Side-chain swaps in a nanobody designed against a DUF3562 protein

The starting design is a 126-residue nanobody (VHH), modelled against a mostly helical face of a DUF3562 domain-containing protein from Mycobacteriales. None of these binders has been made or assayed, so all structures and binding effects are computed predictions.

Target sequence, possibly one domain of the protein: MAEQTVLAEVERRLIQEFPGVTLADVDAAVRKAHARFDASPIRDFVPLFVEKHARSHLAQHHMATSA

Starting nanobody: EVQLVESGGGVVQPGGSLRLSCAASGFTLSDYLMYWYRQAAGIERELIASIADDGRTYYVDSVKGRFTISRDNSENTMYLQMNSLRAEDTGLYYCAKDKDVLDPPPPSGAGYADVWGQGTLVTVSS

The predicted pose of the binder on its target:
């Protein structure tokens, strides 16, 4: 299974989960989290952990605080 | 008190099957990412399967198609169905609960877990 195909699914889920966050912000969070695994030799769980880290980033830094 | 207790390990012939159980107490299992690891003698624990809180599953290539992770939320128990067992599957099998804290990712993946069971031994020998 291509890692990038699974990462695209991660992005789709995060966009739906955080409707107040732009596609660009989701993509940036996913790319930042993914870069942490560039040196990892075991790739099977990379999308799982990327989603975990990107979700946490979006929840902490991009949750809408409406006035 | 948070605890995980594995069971179901044993001695089987190559090609055989076993079903491991991981009984959780002190937390609701379905609220967390849950993991199965295995450890052969003299090597690091290997993450082999995971089930997300929404039911999505992940497997390392060496077990895909042979192992199935599942859970029974009414029993607060996770399972690993192991089919077509091979000698290379011999080892101590641990279930583990995902950490609530998001520290930088560890090299092996074992650092994502904060609660472990005692392990259940699986021996595949002819």

Numbering is sequential along each chain and follows no antibody scheme. The nanobody covers the target's hydrophobic Phe45, Leu48 and Phe49 using Leu33 and Tyr35 from CDR1, Tyr58 from CDR2, and Leu47 and Val60 from the framework. From CDR3, Tyr112 lies against target Phe49, Lys52 and His53, Pro105 meets Arg36, Phe37 and His53, and Leu102 rests on Ser56. Target Lys52 also has a salt bridge with binder Asp98 and a hydrogen bond with the backbone of binder Lys99. The binder's Arg56 pairs with target Glu51, while its Asp61 sits near the like-charged target Asp44.

Each mutant is compared with the reference, meaning the best design so far, which is initially the starting nanobody.

1. L102N replaces the CDR3 leucine that rests on target Ser56 with a small amide. The swap is predicted to be tolerated, with no real gain, and the reference stays. Asn102 only grazes Ser56, which suggests that the leucine's contact is worth little.

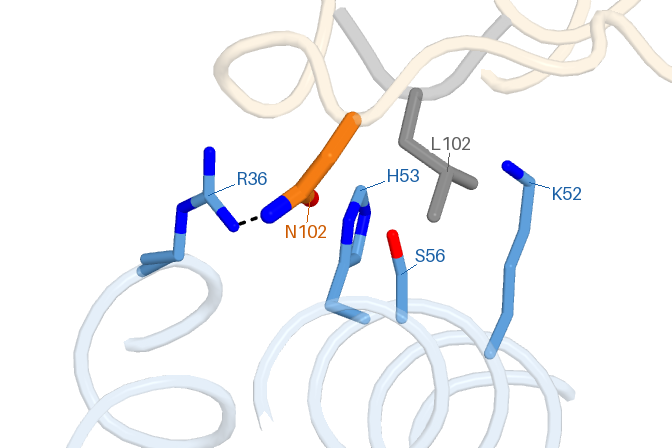
L102N beside target Arg36, Lys52, His53 and Ser56, with the old side chain in gray, the new one in orange and target residues in blue. The close-ups each come from a single predicted structure, whose polar contacts are dashed; the text follows the consensus of the predictions, so the two can differ.

2. L102Q puts a longer amide in place of the same leucine, next to target Ser56. Predicted affinity is about the same, so leucine is retained. Gln102 brushes target Lys52, His53 and Ser56 without settling against them, and the extra reach appears to buy nothing.

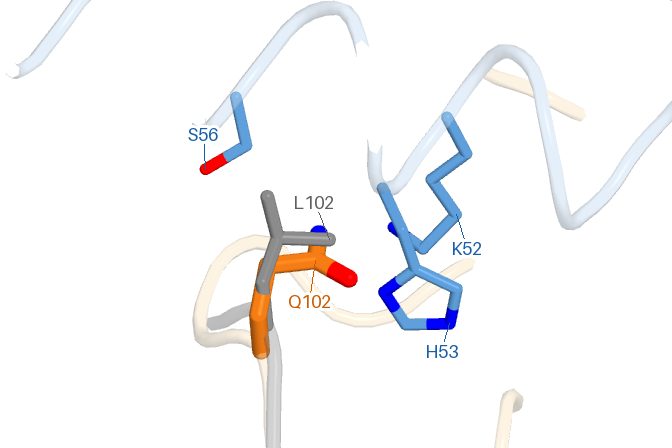
L102Q with target Lys52, His53 and Ser56.

3. G109F adds an aromatic ring at a CDR3 glycine that has no consistent contact with the target. This is predicted to strengthen binding greatly, and the mutant becomes the reference. Phe109 nestles among target Phe37, Ile42, Phe45 and Phe49, while binder Leu102 loses its contact with Ser56. The likely source of the gain is burial of hydrophobic surface that glycine, having no side chain, cannot cover.

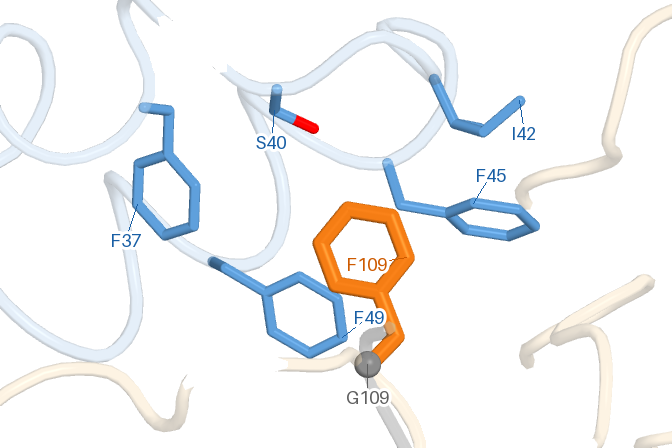
G109F among target Phe37, Ser40, Ile42, Phe45 and Phe49.

4. Y35T exchanges the CDR1 tyrosine lying against target Phe49 for a short, branched threonine. Predicted affinity is far lower, and the swap is dropped. The mutant cannot be placed reliably on the target, so its contacts are unknown. Threonine is plausibly too short to replace the ring against Phe49.

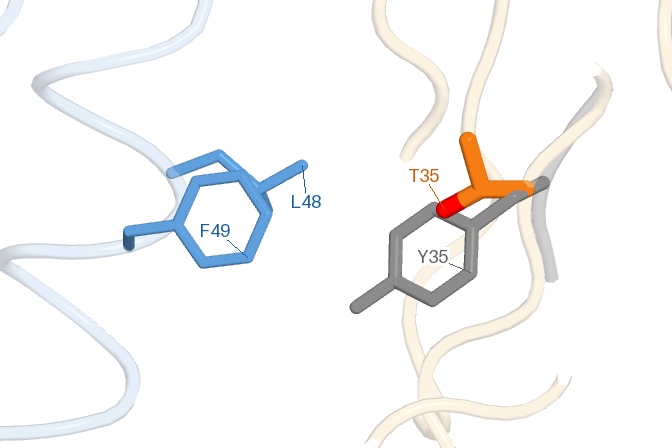
Y35T with target Leu48 and Phe49.

5. R56Y changes a CDR2 arginine in mixed surroundings: it forms a salt bridge with target Glu51 and leans on Arg13, close to the positive charges of both target Arg13 and Arg55. The swap is expected to hurt badly, so arginine stays. Tyr56 still touches Arg13, but the salt bridge is gone, and binder Phe109 loses target Phe37. Pairing with Glu51 seems to be worth more than relief from the nearby like charges.

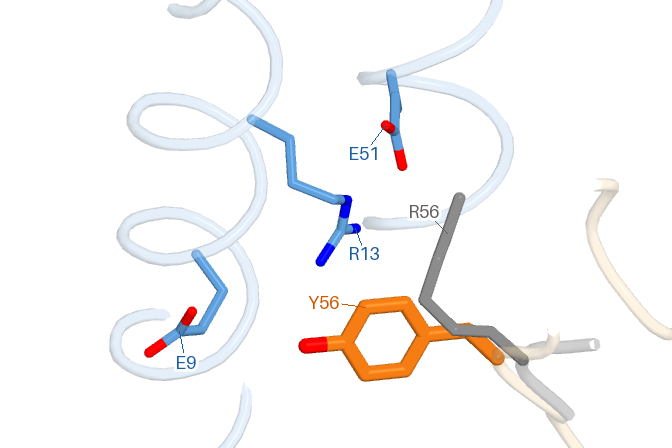
R56Y near target Glu9, Arg13 and Glu51.

6. F109M substitutes a flexible hydrophobic chain for the binder ring that sits among target Phe37, Ile42, Phe45 and Phe49. It is predicted to weaken binding and is not kept. Of those partners, Met109 holds only Phe49. Hydrophobicity alone apparently does not match what a broad, rigid ring offers here.

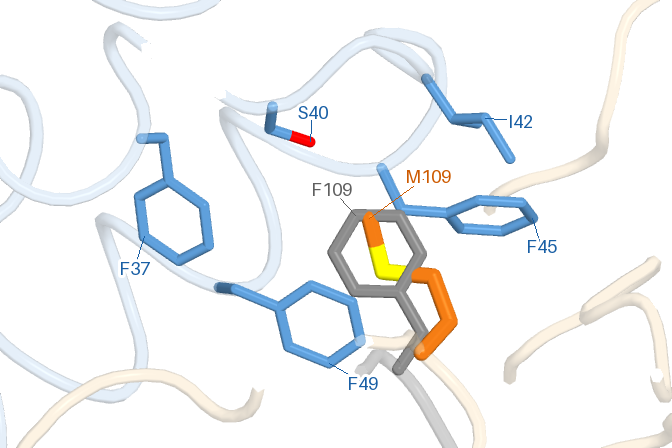
F109M with target Phe37, Ser40, Ile42, Phe45 and Phe49.

7. S50L enlarges a CDR2 serine that makes only glancing contact with target Phe45 and Leu48. The change is predicted to be severely damaging, and the reference stands. No trustworthy bound arrangement emerges, so the cause is uncertain. One possibility is that leucine, though chemically suited to these neighbours, finds too little room between the two proteins.

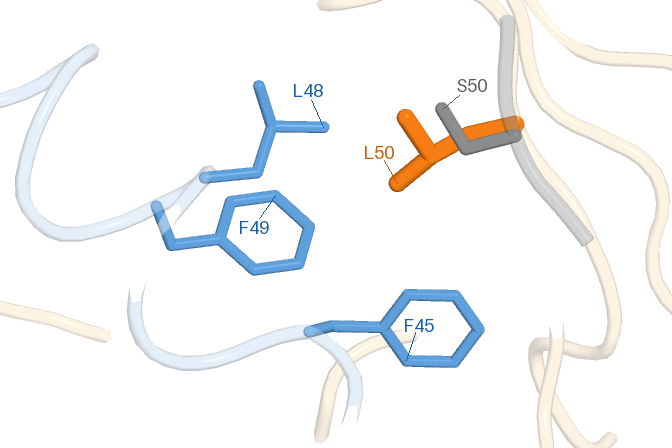
S50L beside target Phe45, Leu48 and Phe49.

8. F109R places a long, positive side chain where the binder's phenylalanine meets target Phe37, Ile42, Phe45 and Phe49. This mutant has lower predicted affinity, and Phe109 remains. Arg109 lies along Ile42, Phe45 and Phe49 and donates a hydrogen bond to the Ile42 backbone, but misses Phe37. The new bond probably fails to repay the loss of the ring and the cost of drawing a charge out of water.

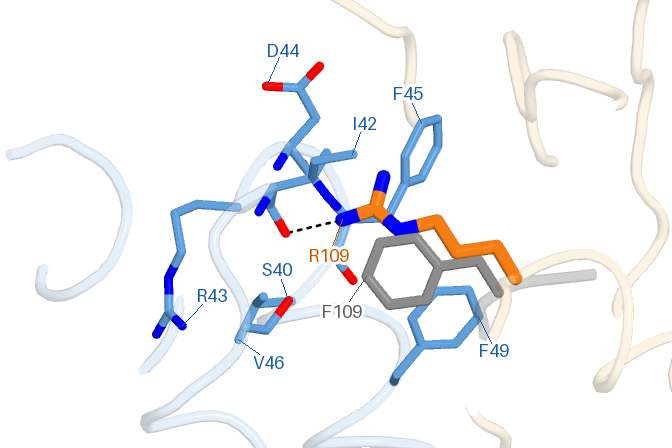
F109R with target residues including Ile42, Phe45 and Phe49.

9. Y112I replaces the CDR3 tyrosine that contacts target Phe49, Lys52 and His53 and hydrogen bonds to that histidine. The swap is predicted to weaken binding sharply and is discarded. Ile112 reaches only Phe49. Other binder residues lose target partners too: Leu47 loses Phe49, Pro105 loses His53, and Phe109 loses Phe37, although Leu102 picks up Lys52. The tyrosine may therefore help seat its neighbours as well as making contacts of its own.

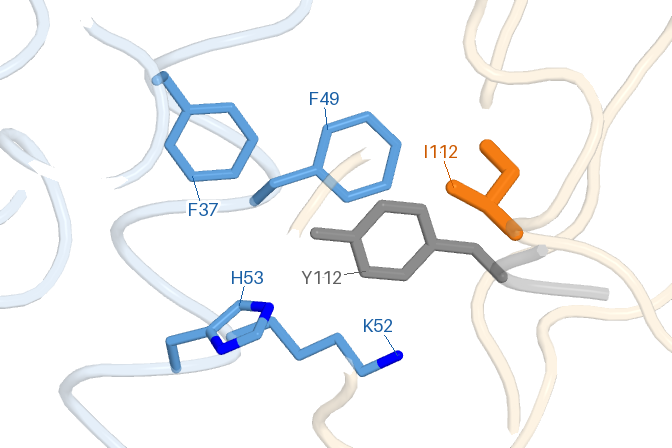
Y112I with target Phe37, Phe49, Lys52 and His53.

10. Y112R trades the same tyrosine, with its contacts to target Phe49, Lys52 and His53, for a long side chain that can also donate hydrogen bonds. Predicted affinity is much lower, so Tyr112 is retained. The modelled complex is too uncertain to read contacts from. A positive charge beside Lys52 could be unfavorable, but the simplest explanation covering both isoleucine and arginine is loss of the phenol ring.

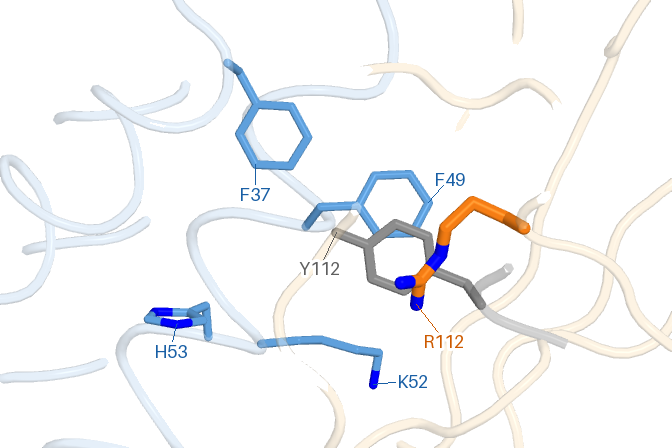
Y112R alongside target Phe37, Phe49, Lys52 and His53.

11. P104D introduces a negative charge at a CDR3 proline that just skims target Arg36 and His53. The swap is predicted to be advantageous and joins G109F in the new reference. Asp104 forms a salt bridge with Arg36, while binder Phe109 gives up its contact with target Phe37. Turning a marginal contact into a charge pair likely outweighs that loss.

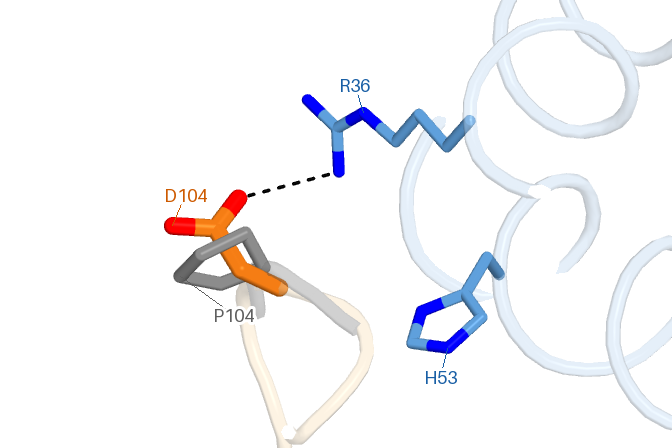
P104D with target Arg36 and His53.

12. D103E lengthens the adjacent CDR3 aspartate, which lightly touches target Arg36, His53 and Gln60. It is expected neither to help nor to hurt, and the reference is unchanged. Glu103 has only a faint contact with His53. Neither acid engages the target firmly, which may be why the length matters so little.

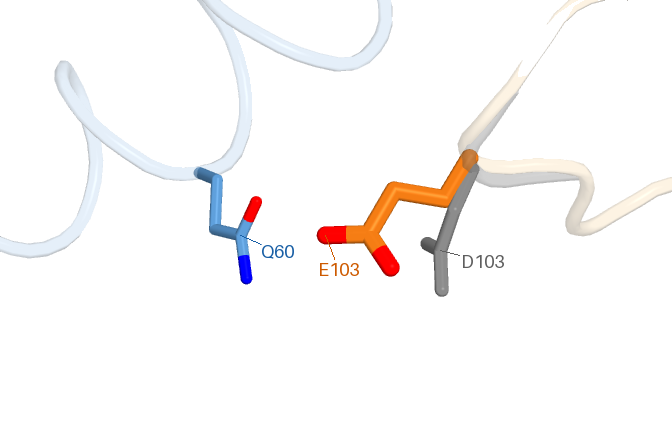
D103E with target Gln60.

13. P105A removes the CDR3 proline ring that rests against target Arg36, Phe37 and His53. The prediction is weaker binding, so proline stays. Ala105 keeps only Arg36, and the hydrogen bond between the backbone of binder Lys99 and target Lys52 disappears. Proline probably supplies both contact surface and a useful restraint on the shape of the loop.

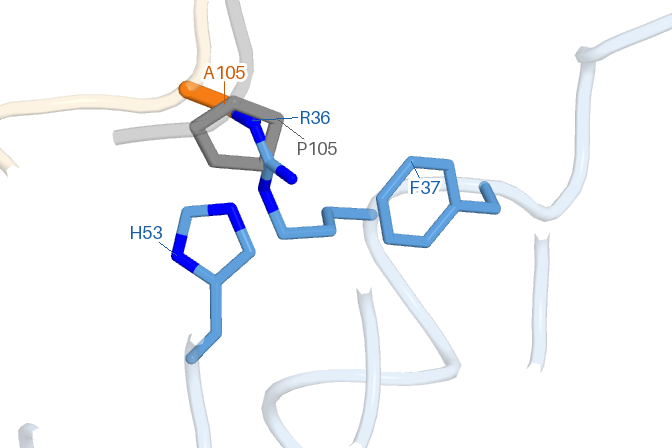
P105A beside target Arg36, Phe37 and His53.

14. L33A trims the CDR1 leucine touching target Leu48 to a methyl group. This is expected to hurt and is not carried forward. Ala33 has no lasting contact with the target. Binder Lys99 also loses its backbone hydrogen bond to target Lys52, though Phe109 regains target Phe37. The leucine's length appears necessary to cover Leu48 from this position.

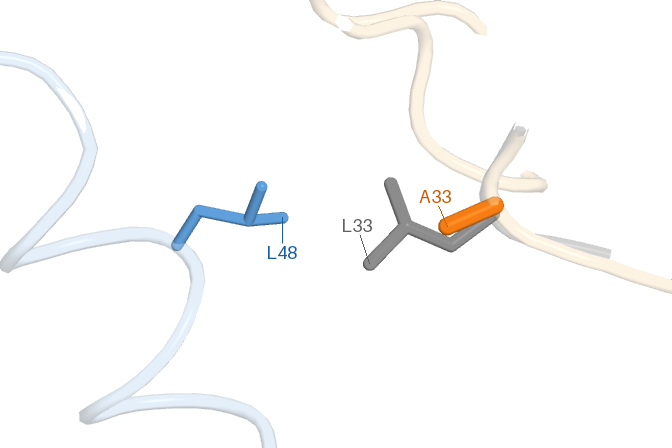
L33A with target Leu48.

15. F109P puts proline in place of the binder phenylalanine, which in the current reference contacts target Ile42, Phe45 and Phe49. The swap is predicted to be highly damaging, and the reference holds. Pro109 makes no stable contact. In the framework, Val60 comes away from target Phe45, and Lys64 loses a salt bridge that it makes with target Asp44 in the reference. Besides removing the aromatic ring, proline may bend the loop enough to alter how the nanobody sits.

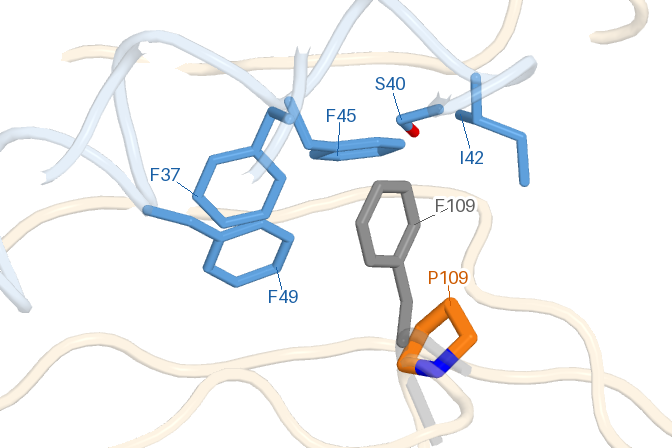
F109P with target Phe37, Ser40, Ile42, Phe45 and Phe49.

16. D100I turns a CDR3 aspartate at the fringe of target Lys52 into a branched hydrophobic residue. Predicted affinity hardly moves, so aspartate is kept. Ile100 touches Lys52 just as lightly. Such different side chains giving similar outcomes suggests that the side chain here contributes little.

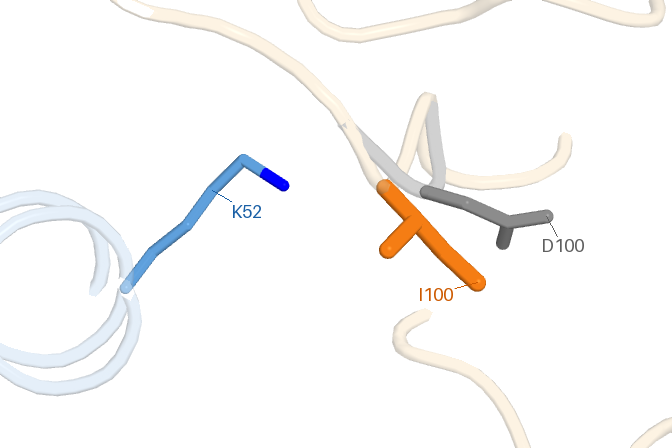
D100I near target Lys52.

17. F109D exchanges the binder ring lying against target Ile42, Phe45 and Phe49 for a short acid. Predicted affinity is lower, and phenylalanine is retained. Asp109 merely brushes Phe49, as one might expect of a carboxylate facing nonpolar surface. Every alternative tried here falls short of phenylalanine, consistent with a preference for an aromatic ring. The contacts do not explain why aspartate fares roughly like methionine and arginine, which keep more of them.

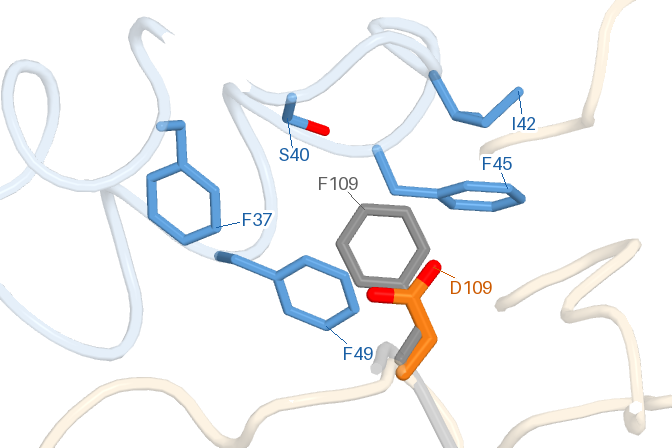
F109D among target Phe37, Ser40, Ile42, Phe45 and Phe49.

18. A52L extends a CDR2 alanine that has no persistent contact with the target. The swap is expected to help, and this mutant becomes the reference. Binder Leu52 reaches target Leu48, and nearby binder Tyr58 gains a contact with target Val6. The longer side chain probably fills open space beside Leu48, whereas leucine at binder position 50 may have had none to fill.

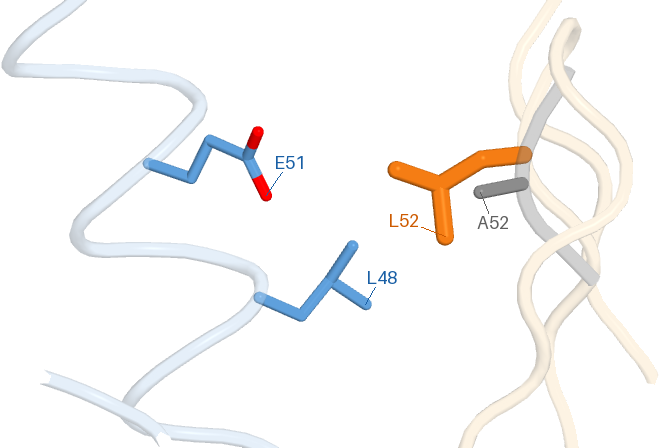
A52L with target Leu48 and Glu51.

The best design of the series carries A52L, P104D and G109F. Its predicted affinity is far higher than that of the starting nanobody, and its interface is modelled with confidence.

Final sequence: EVQLVESGGGVVQPGGSLRLSCAASGFTLSDYLMYWYRQAAGIERELIASILDDGRTYYVDSVKGRFTISRDNSENTMYLQMNSLRAEDTGLYYCAKDKDVLDDPPPSFAGYADVWGQGTLVTVSS

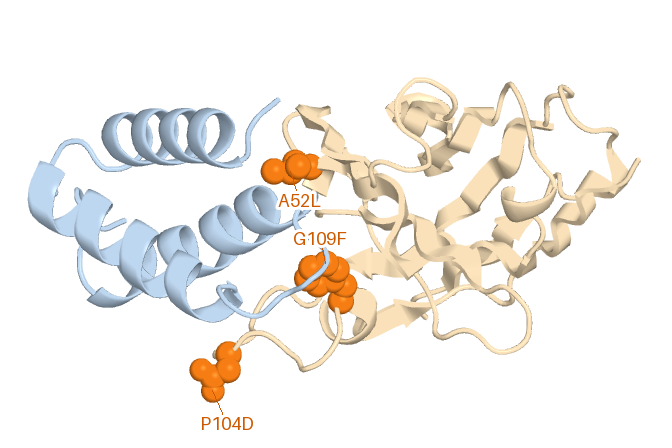
The whole final complex, with the target in pale blue, the binder in pale orange and the side chains changed by A52L, P104D and G109F as orange spheres.

For this target, the predictions favor close coverage of the hydrophobic surface formed by Ile42, Phe45, Leu48 and Phe49. On the binder, that means phenylalanine at 109, tyrosine at 35 against target Phe49, and leucines at 33 and 52 against target Leu48. Binder Leu47, Tyr58 and Val60 also cover this surface, though no swap tests them. Toward target His53, the preferred residues are Tyr112, which offers both a ring and a hydrogen bond, and the rigid Pro105.

Around that core, the predictions favor complementary charges, with an acid at binder position 104 for target Arg36 and arginine at 56 for target Glu51. The final model also pairs binder Asp98 with target Lys52 and binder Lys64 with target Asp44, although their individual value is untested. Binder positions 100, 102 and 103 accept the swaps tried with little predicted effect.

The changes to avoid, going by these predictions, are shortening binder Leu33, Tyr35 or Pro105, giving up the rings of Phe109 or Tyr112, removing the charge of Arg56, and putting a side chain as bulky as leucine in place of Ser50.